# Side chains at the helical face of a YlbF family regulator

A phenylalanine near the start of one target helix was the landmark of this site, with several binder side chains gathered around it in the starting model. The target was a bacterial YlbF family regulator, and the binder was an 86-residue minibinder. Everything said here about structures and binding came from computational prediction, not measurement.

Target sequence: MSEVERLTDELCRAIRTSREYAEYKEAYKILEQYPGLLRETNELRRQNFELQNSEDSDGMFDRVETFRKNYAELRKHQEVSDFLQAELCLARMVQSIGNAVTGCLDMNVDFLD

Starting binder sequence: GSLASILNIVRRDSEDLKNGPNPSGISPDEAIEIAEELKAKGKYPLLEHALSTAEEILSDPSSSPERRDTAYRYALMAIRQAEEKQ

Structure prediction before any mutation:
């Protein structure tokens, strides 16, 4: 096993045992106890994904406005707010790690000019 | 990949709702500058619509803070999509 492979395994173990991942799993476990809230949360997250990937401007402002009003109302539930915060903290940690890994390299990309 | 894109969307939405107006750290002036550079590079119908909508809403003194925030976030979404296409 190469040194890089060993350190990668150690990093993954650290992520899996992190406070961020533990809080994410616990928050999801709590949210699961409220299937209606979980369904609404998943539906609004799916709608956000569709909005972020849609090129159709027809009615788009109204859809974004409606989505944001519904999401704000849903986040008034502590179980939802806690889950989304925990998920955010985990996502930030993982993204920071990914940025550090890709950012440590100086790769020539002149072929993209 | 797809997981990284999903995590980024989740992060942005949570920051937007948690931190209030201008949660991305990009000022409206910076967003306008980016949008103008993108318009010079090509035609992006969603971006054109989002900027027109933002101009209407943000110039209207009667627009609620919520509508102003929505207009800004719509513009940021359109900027992101335009950047992905160039």

Binder helices 3 and 4 surrounded that phenylalanine, target F61, while helix 1 ran past target F49, L88 and Q95. Each design was made from the best one so far, called the reference, and compared with it. Mutations always refer to the binder.

## The F61 patch and the start of helix 1

I57M ranked far lower than the starting design. The isoleucine, in helix 3, had rested against target F61, and with methionine no reliable pose emerged. A compact, branched side chain may have suited the ring better than a long, flexible one, though the binder's own fold could also have suffered.

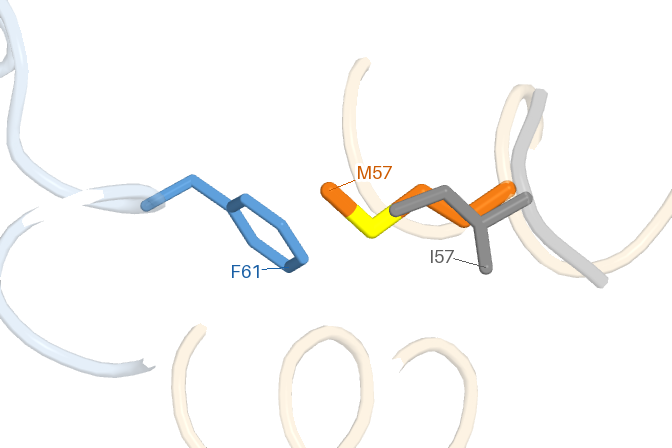
I57M beside target F61, with the variant overlaid on the earlier pose; close-ups show old side chains in gray, new ones in orange and target residues in blue. Throughout, dashed lines are the polar contacts of just the one model drawn; a bond that most other predictions lack is treated as absent in the text.

I6Y was predicted to improve binding and became the reference. The isoleucine in helix 1 had made no consistent contact, whereas tyrosine lay against target R45, F49 and E87 and hydrogen-bonded to R45 and E87. A ring tipped with a hydroxyl plausibly suited this mix of aromatic and charged neighbors. Binder V10 also gained contact with target L88 and A91, while binder E15 lost its salt bridge to target R92.

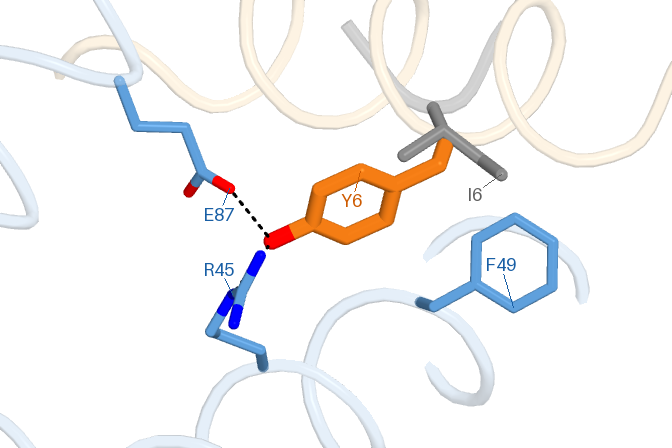
I6Y with target R45, F49 and E87.

## Around target Q52 and S57

D13M/R73Q/M77H was computed to be strongly unfavorable. In helix 1, M13 reached target N48 and F67, where aspartate had only grazed target Q52. In helix 4, Q73 stayed against target R68 without the old proximity of like charges, but H77 kept only target Q52 and lost target M60. That lost nonpolar contact may have outweighed the apparent gains, although the mutations were not separated.

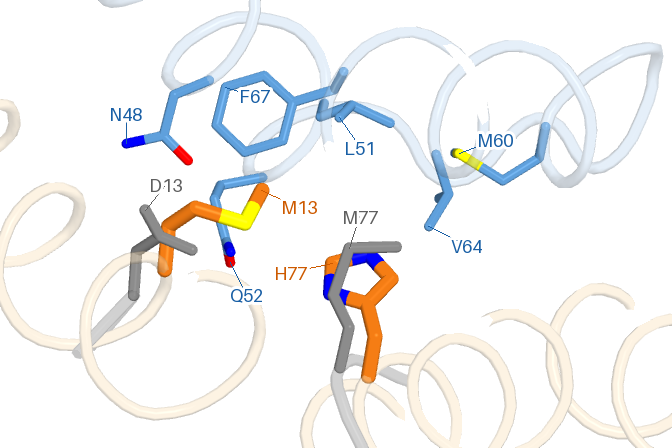
D13M and M77H among target N48, L51, Q52, M60, V64 and F67.

H49N left the ranking essentially unchanged and was not kept. Histidine and asparagine both sat against target S57 from helix 3. Elsewhere, binder T70 gained contact with target V64 and binder S5 lost target F49.

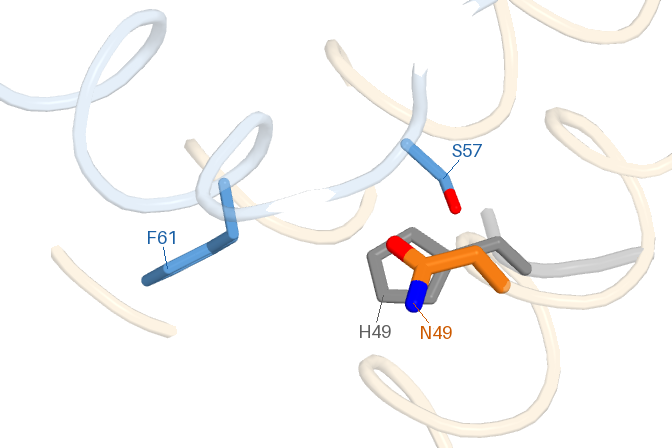
H49N near target S57 and F61.

R12K/D13N/Q81E ranked far below the reference and gave no dependable pose. Binder R12 and D13 had only brushed target Q52, while Q81 in helix 4 had hydrogen-bonded to its backbone. Glutamate lacks the amide that lets glutamine donate such a bond, a possible cause that this combination could not establish.

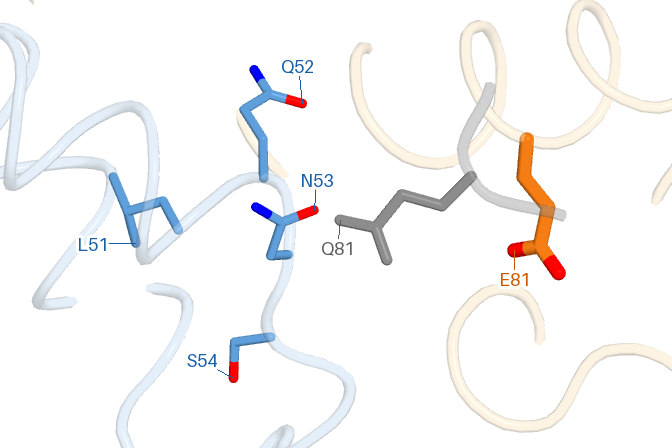
Q81E beside target L51, Q52, N53 and S54, with the variant superimposed on the earlier pose.

## Helix 1 and the loop after it

I9S/D13Q/K18Y ranked higher, and all three mutations were carried forward. S9 kept the isoleucine's contacts with target F49 and Q52 and added a backbone hydrogen bond to target N48. Q13 extended to target N48, F67 and Y71, hydrogen-bonding to Y71. In the loop, Y18 lay against target Y71 and R75, whereas lysine had touched Y71 and made a backbone hydrogen bond to target R68. Neutral side chains that could both pack and hydrogen-bond seemed to suit this area, but no single mutation could be credited.

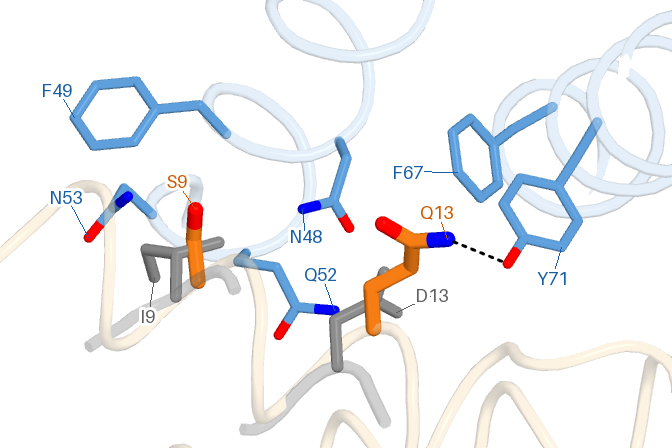
I9S and D13Q with target N48, F49, Q52, N53, F67 and Y71.

Y6E was predicted to impair binding. Glutamate formed a salt bridge with target R45, but it gave up the tyrosine's packing, including that on target F49, and brought a negative charge close to target E87. With opposite charges side by side on the target, a neutral ring was probably the better match.

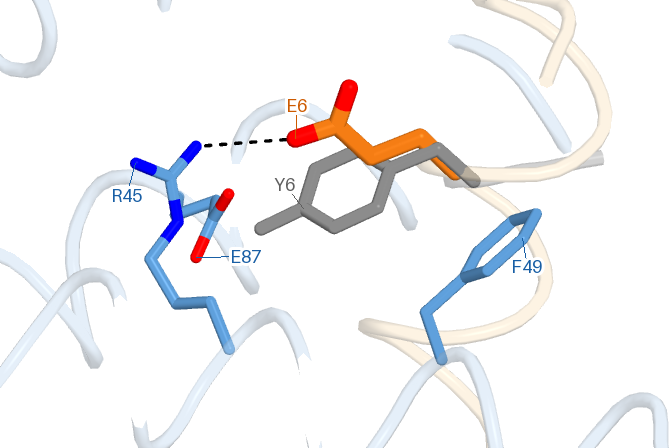
Y6E near target R45, F49 and E87.

L17E/N19L/H49D came out lower in the ranking. L17, at the end of helix 1, had touched target F67 and made a backbone hydrogen bond to target R68, whereas glutamate held no lasting contact. L19 lost the asparagine's marginal contacts, and D49 stayed against target S57. Binder Y18 also came away from target Y71, so loosening around the target's aromatic rings was a plausible explanation.

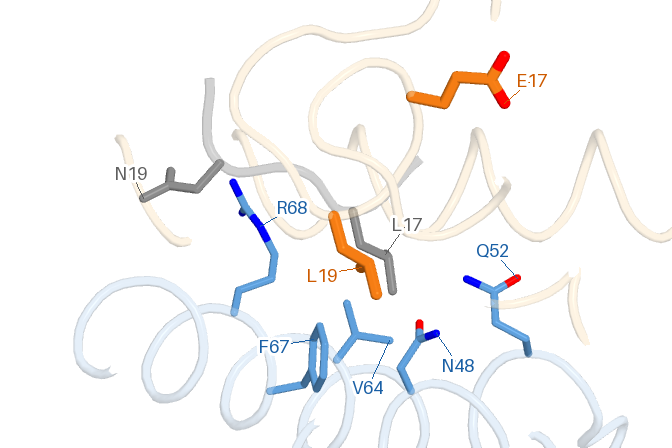
L17E and N19L with target N48, Q52, V64, F67 and R68, the old binder overlaid on the new pose.

## Helices 3 and 4 near target S57 and F61

R67K made no appreciable difference to the ranking and was set aside. Lysine kept the arginine's contact with target F61 but not its salt bridge to target E65. That bridge from helix 4 therefore appeared to contribute little.

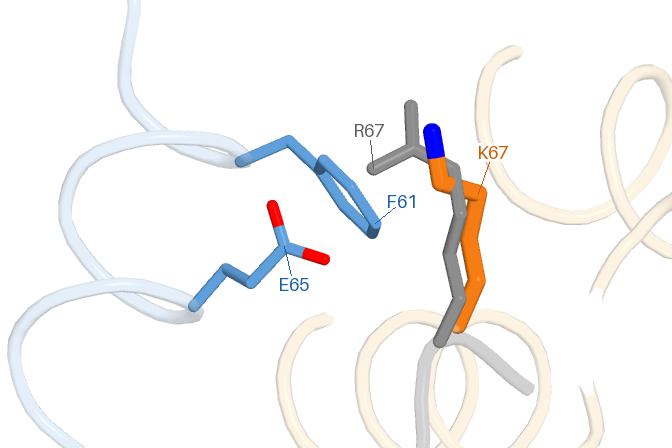
R67K beside target F61 and E65.

H49N, made this time on the reference carrying I9S/D13Q/K18Y, was computed to be favorable and was adopted. Asparagine lay against target S57 just as histidine had, so the contacts did not explain the gain. The same mutation had been neutral earlier, which suggested that its value depended on the rest of the binder or reflected variation between predictions.

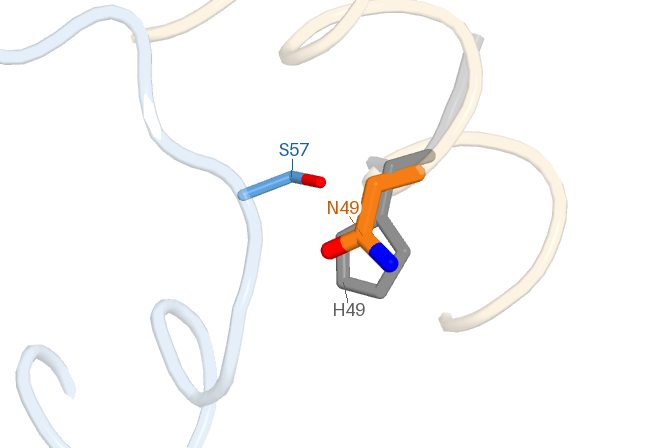
H49N beside target S57.

N49T ranked below this new reference. Threonine kept the contact with target S57 and even added a hydrogen bond to it. Its branching close to the backbone is less comfortable in many helices, which may have mattered, but the contacts themselves offered no reason for the drop.

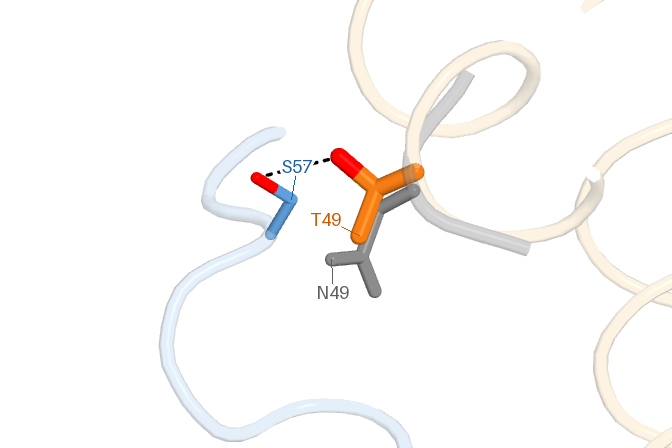
N49T beside target S57.

## The Q52 backbone and the A91 patch

For R12F/S14H/Q81M, the prediction was impaired binding. Binder R12 had hydrogen-bonded to the backbone of target Q52, and binder Q81 to that of target Q52 and S54. Their nonpolar replacements could not do so and only skimmed the surface. H14 stayed on target L88 but exchanged the serine's hydrogen bond to target R92 for one to target Y71. The lost backbone bonds were a reasonable suspect, though not an isolated one.

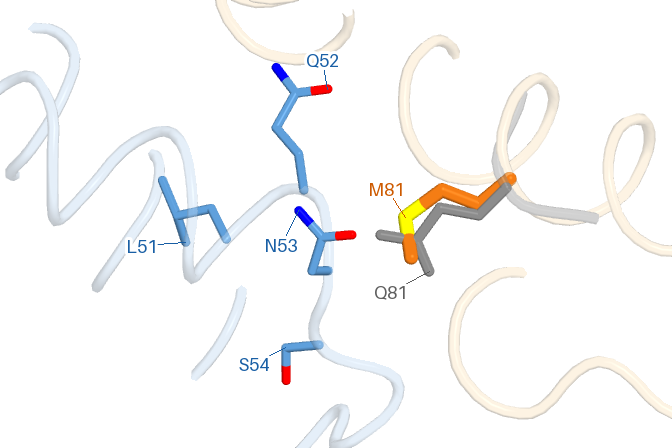
Q81M with target L51, Q52, N53 and S54.

L7G was computed to be unfavorable. Leucine had covered target A91 and V94 from helix 1, and glycine scarcely reached A91. Neighboring binder Y6 also lost its packing on target R45 and F49. Removing the side chain probably cost both nonpolar contact and helix stability, since glycine makes a backbone more flexible.

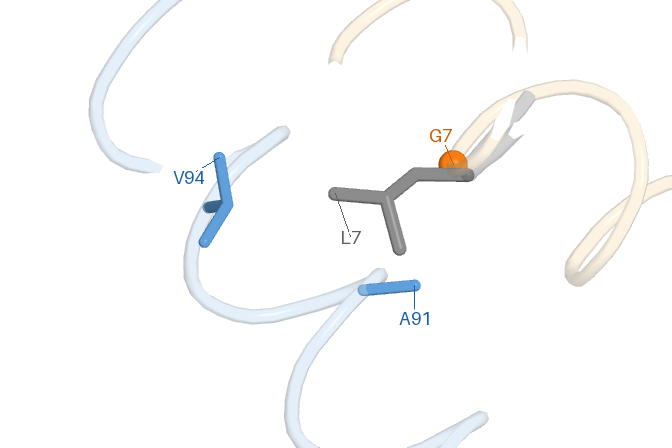
L7G near target A91 and V94.

## Where helices 1 and 4 met the target

M77W ranked much lower. Tryptophan kept the methionine's contacts with target Q52 and M60, added target L51 and V64, and hydrogen-bonded to Q52. In helix 1, however, binder R11 lost target A91 and binder Q13 lost its hydrogen bond to target Y71. The rigid ring may have been too bulky, enriching its own contacts while disturbing the wider fit.

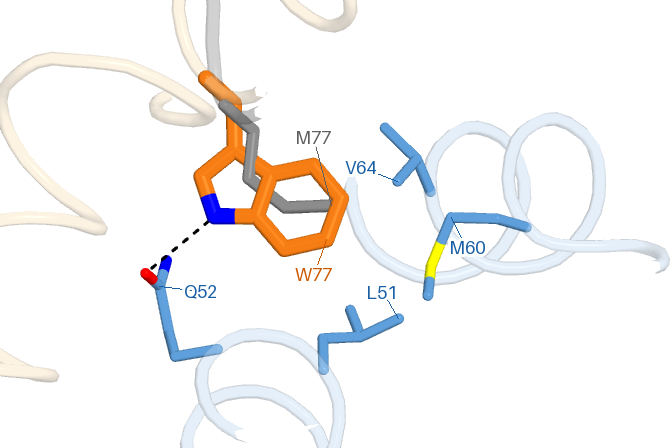
M77W among target L51, Q52, M60 and V64.

L7K/Q13N/T70A was predicted to weaken binding. K7 retained target V94 but not A91. The shorter N13 touched target L88 in place of the glutamine's partners, target N48, F67 and Y71. In helix 4, A70 touched target F61 and R68 but lost the threonine's packing on target V64 and E65 and its hydrogen bond to R68. Every mutation gave something up, so the cost could not be assigned to one.

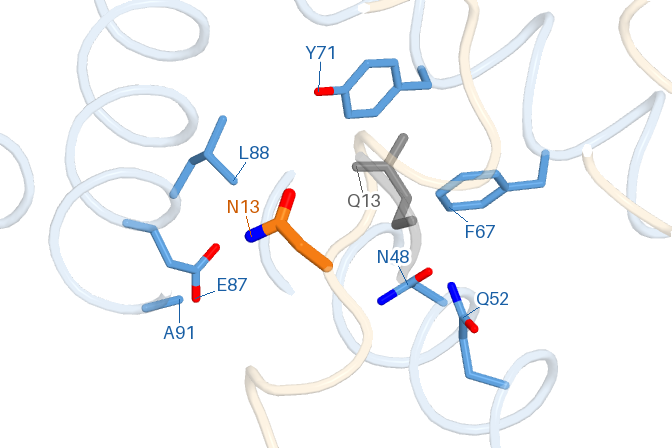
Q13N with target N48, Q52, F67, Y71, E87, L88 and A91.

With A71E, the design fell far down the ranking, and no trustworthy pose was found. The alanine in helix 4 had been only at the fringe of target F61. A larger, charged side chain may have crowded this nonpolar patch or disrupted the binder's own packing.

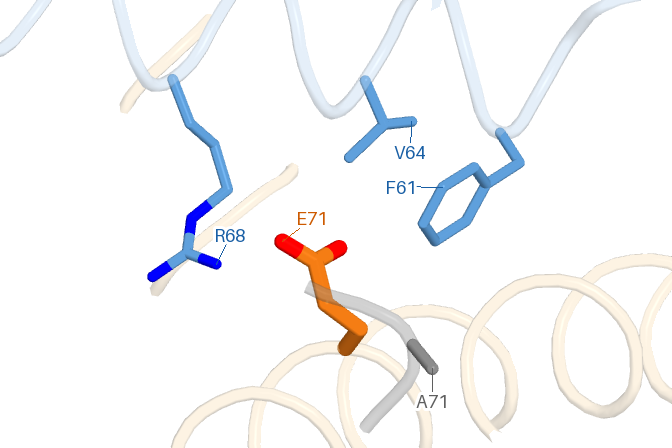
A71E near target F61, V64 and R68, with the variant placed on the earlier pose.

## The edges of the interface

S5A/Y18D/R73L was computed to be highly unfavorable. A5 settled against target F49, D18 hydrogen-bonded to target Y71 and formed a salt bridge with target R75, and L73 touched target V64 and R68 without the arginine's like charge. Against these gains, the tyrosine's packing on target Y71 vanished, as did hydrogen bonds from binder Q13, S14 and L17. Those losses may have dominated, but the responsible mutation remained unknown.

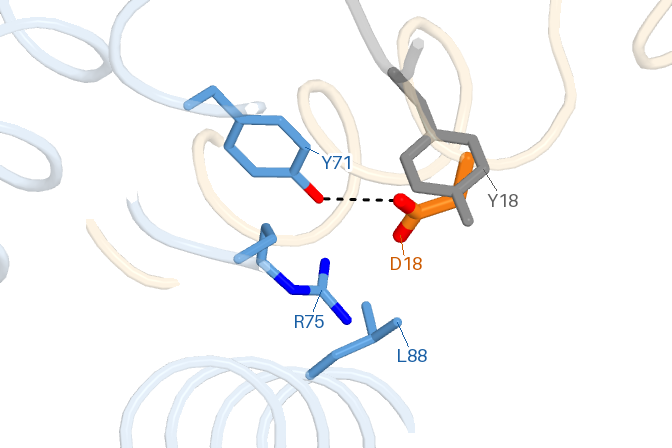
Y18D with target Y71, R75 and L88.

N49Q ranked lower. The longer amide still lay against target S57, but binder Q81 lost its hydrogen bond to the backbone of target S54. The extra length perhaps shifted the binder against this target loop.

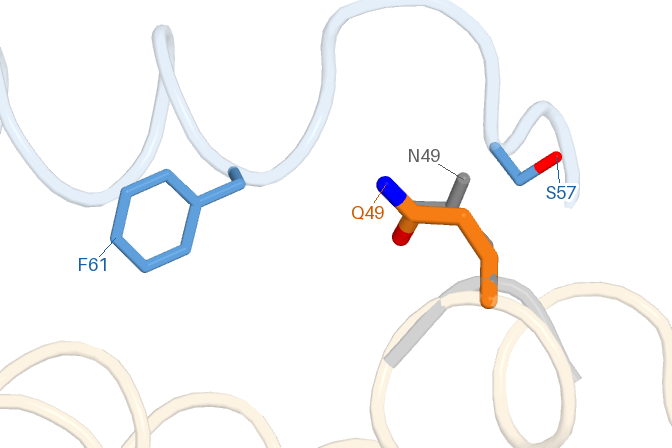
N49Q near target S57 and F61.

N19S was computed to be about neutral and was not retained. Asparagine and serine both made only glancing contact with target R68, consistent with a peripheral loop position.

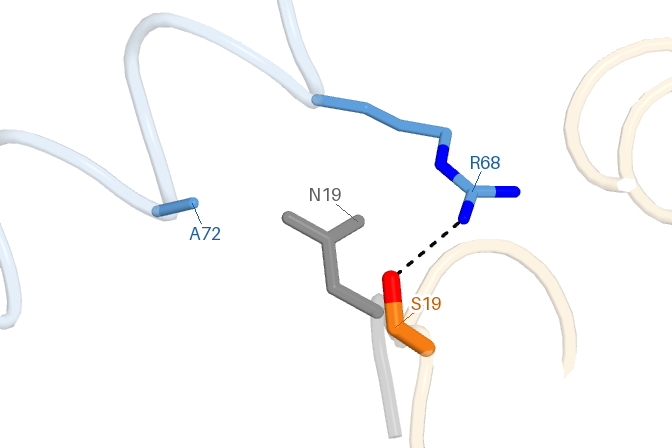
N19S near target R68 and A72.

## What the target wanted

The best design was I6Y/I9S/D13Q/K18Y/H49N, which ranked far higher than the start and had a confidently predicted interface.

Final binder sequence: GSLASYLNSVRRQSEDLYNGPNPSGISPDEAIEIAEELKAKGKYPLLENALSTAEEILSDPSSSPERRDTAYRYALMAIRQAEEKQ

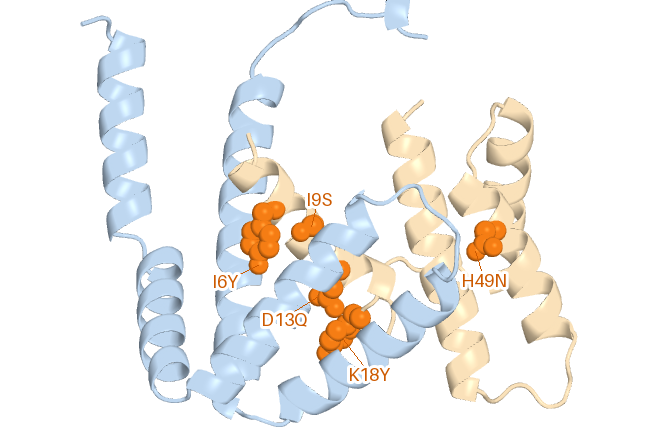
The final complex, with the target in pale blue, the binder in pale orange and side chains that differ from the start as orange spheres.

Along helix 1, the predictions favored tyrosine at binder position 6, spanning target R45, F49 and E87, and leucine at 7 over target A91 and V94. As a group, they favored serine at 9, glutamine at 13 and tyrosine at 18, which together with binder L17 covered target N48, F49, F67 and Y71. Binder V10 and R11 contacted the target helix bearing A91 but were never varied.

Around target M60 and F61, the predictions favored keeping isoleucine at binder position 57, alanine at 71 and methionine at 77, alongside the untested binder T53 and Y74. Asparagine did best at 49, against target S57, although its advantage over histidine appeared in only one setting. Hydrogen-bond donors at binder positions 12 and 81 appeared to suit the target backbone around Q52, on evidence from combined mutations only. Positions 19 and 67 tolerated conservative changes.

The predictions disfavored extra bulk at binder positions 71 and 77, methionine at 57, glycine at 7, and acidic replacements for the side chains that lay against the target's aromatic rings. A new salt bridge or hydrogen bond was not enough for better predicted binding, especially when existing contacts were lost in exchange.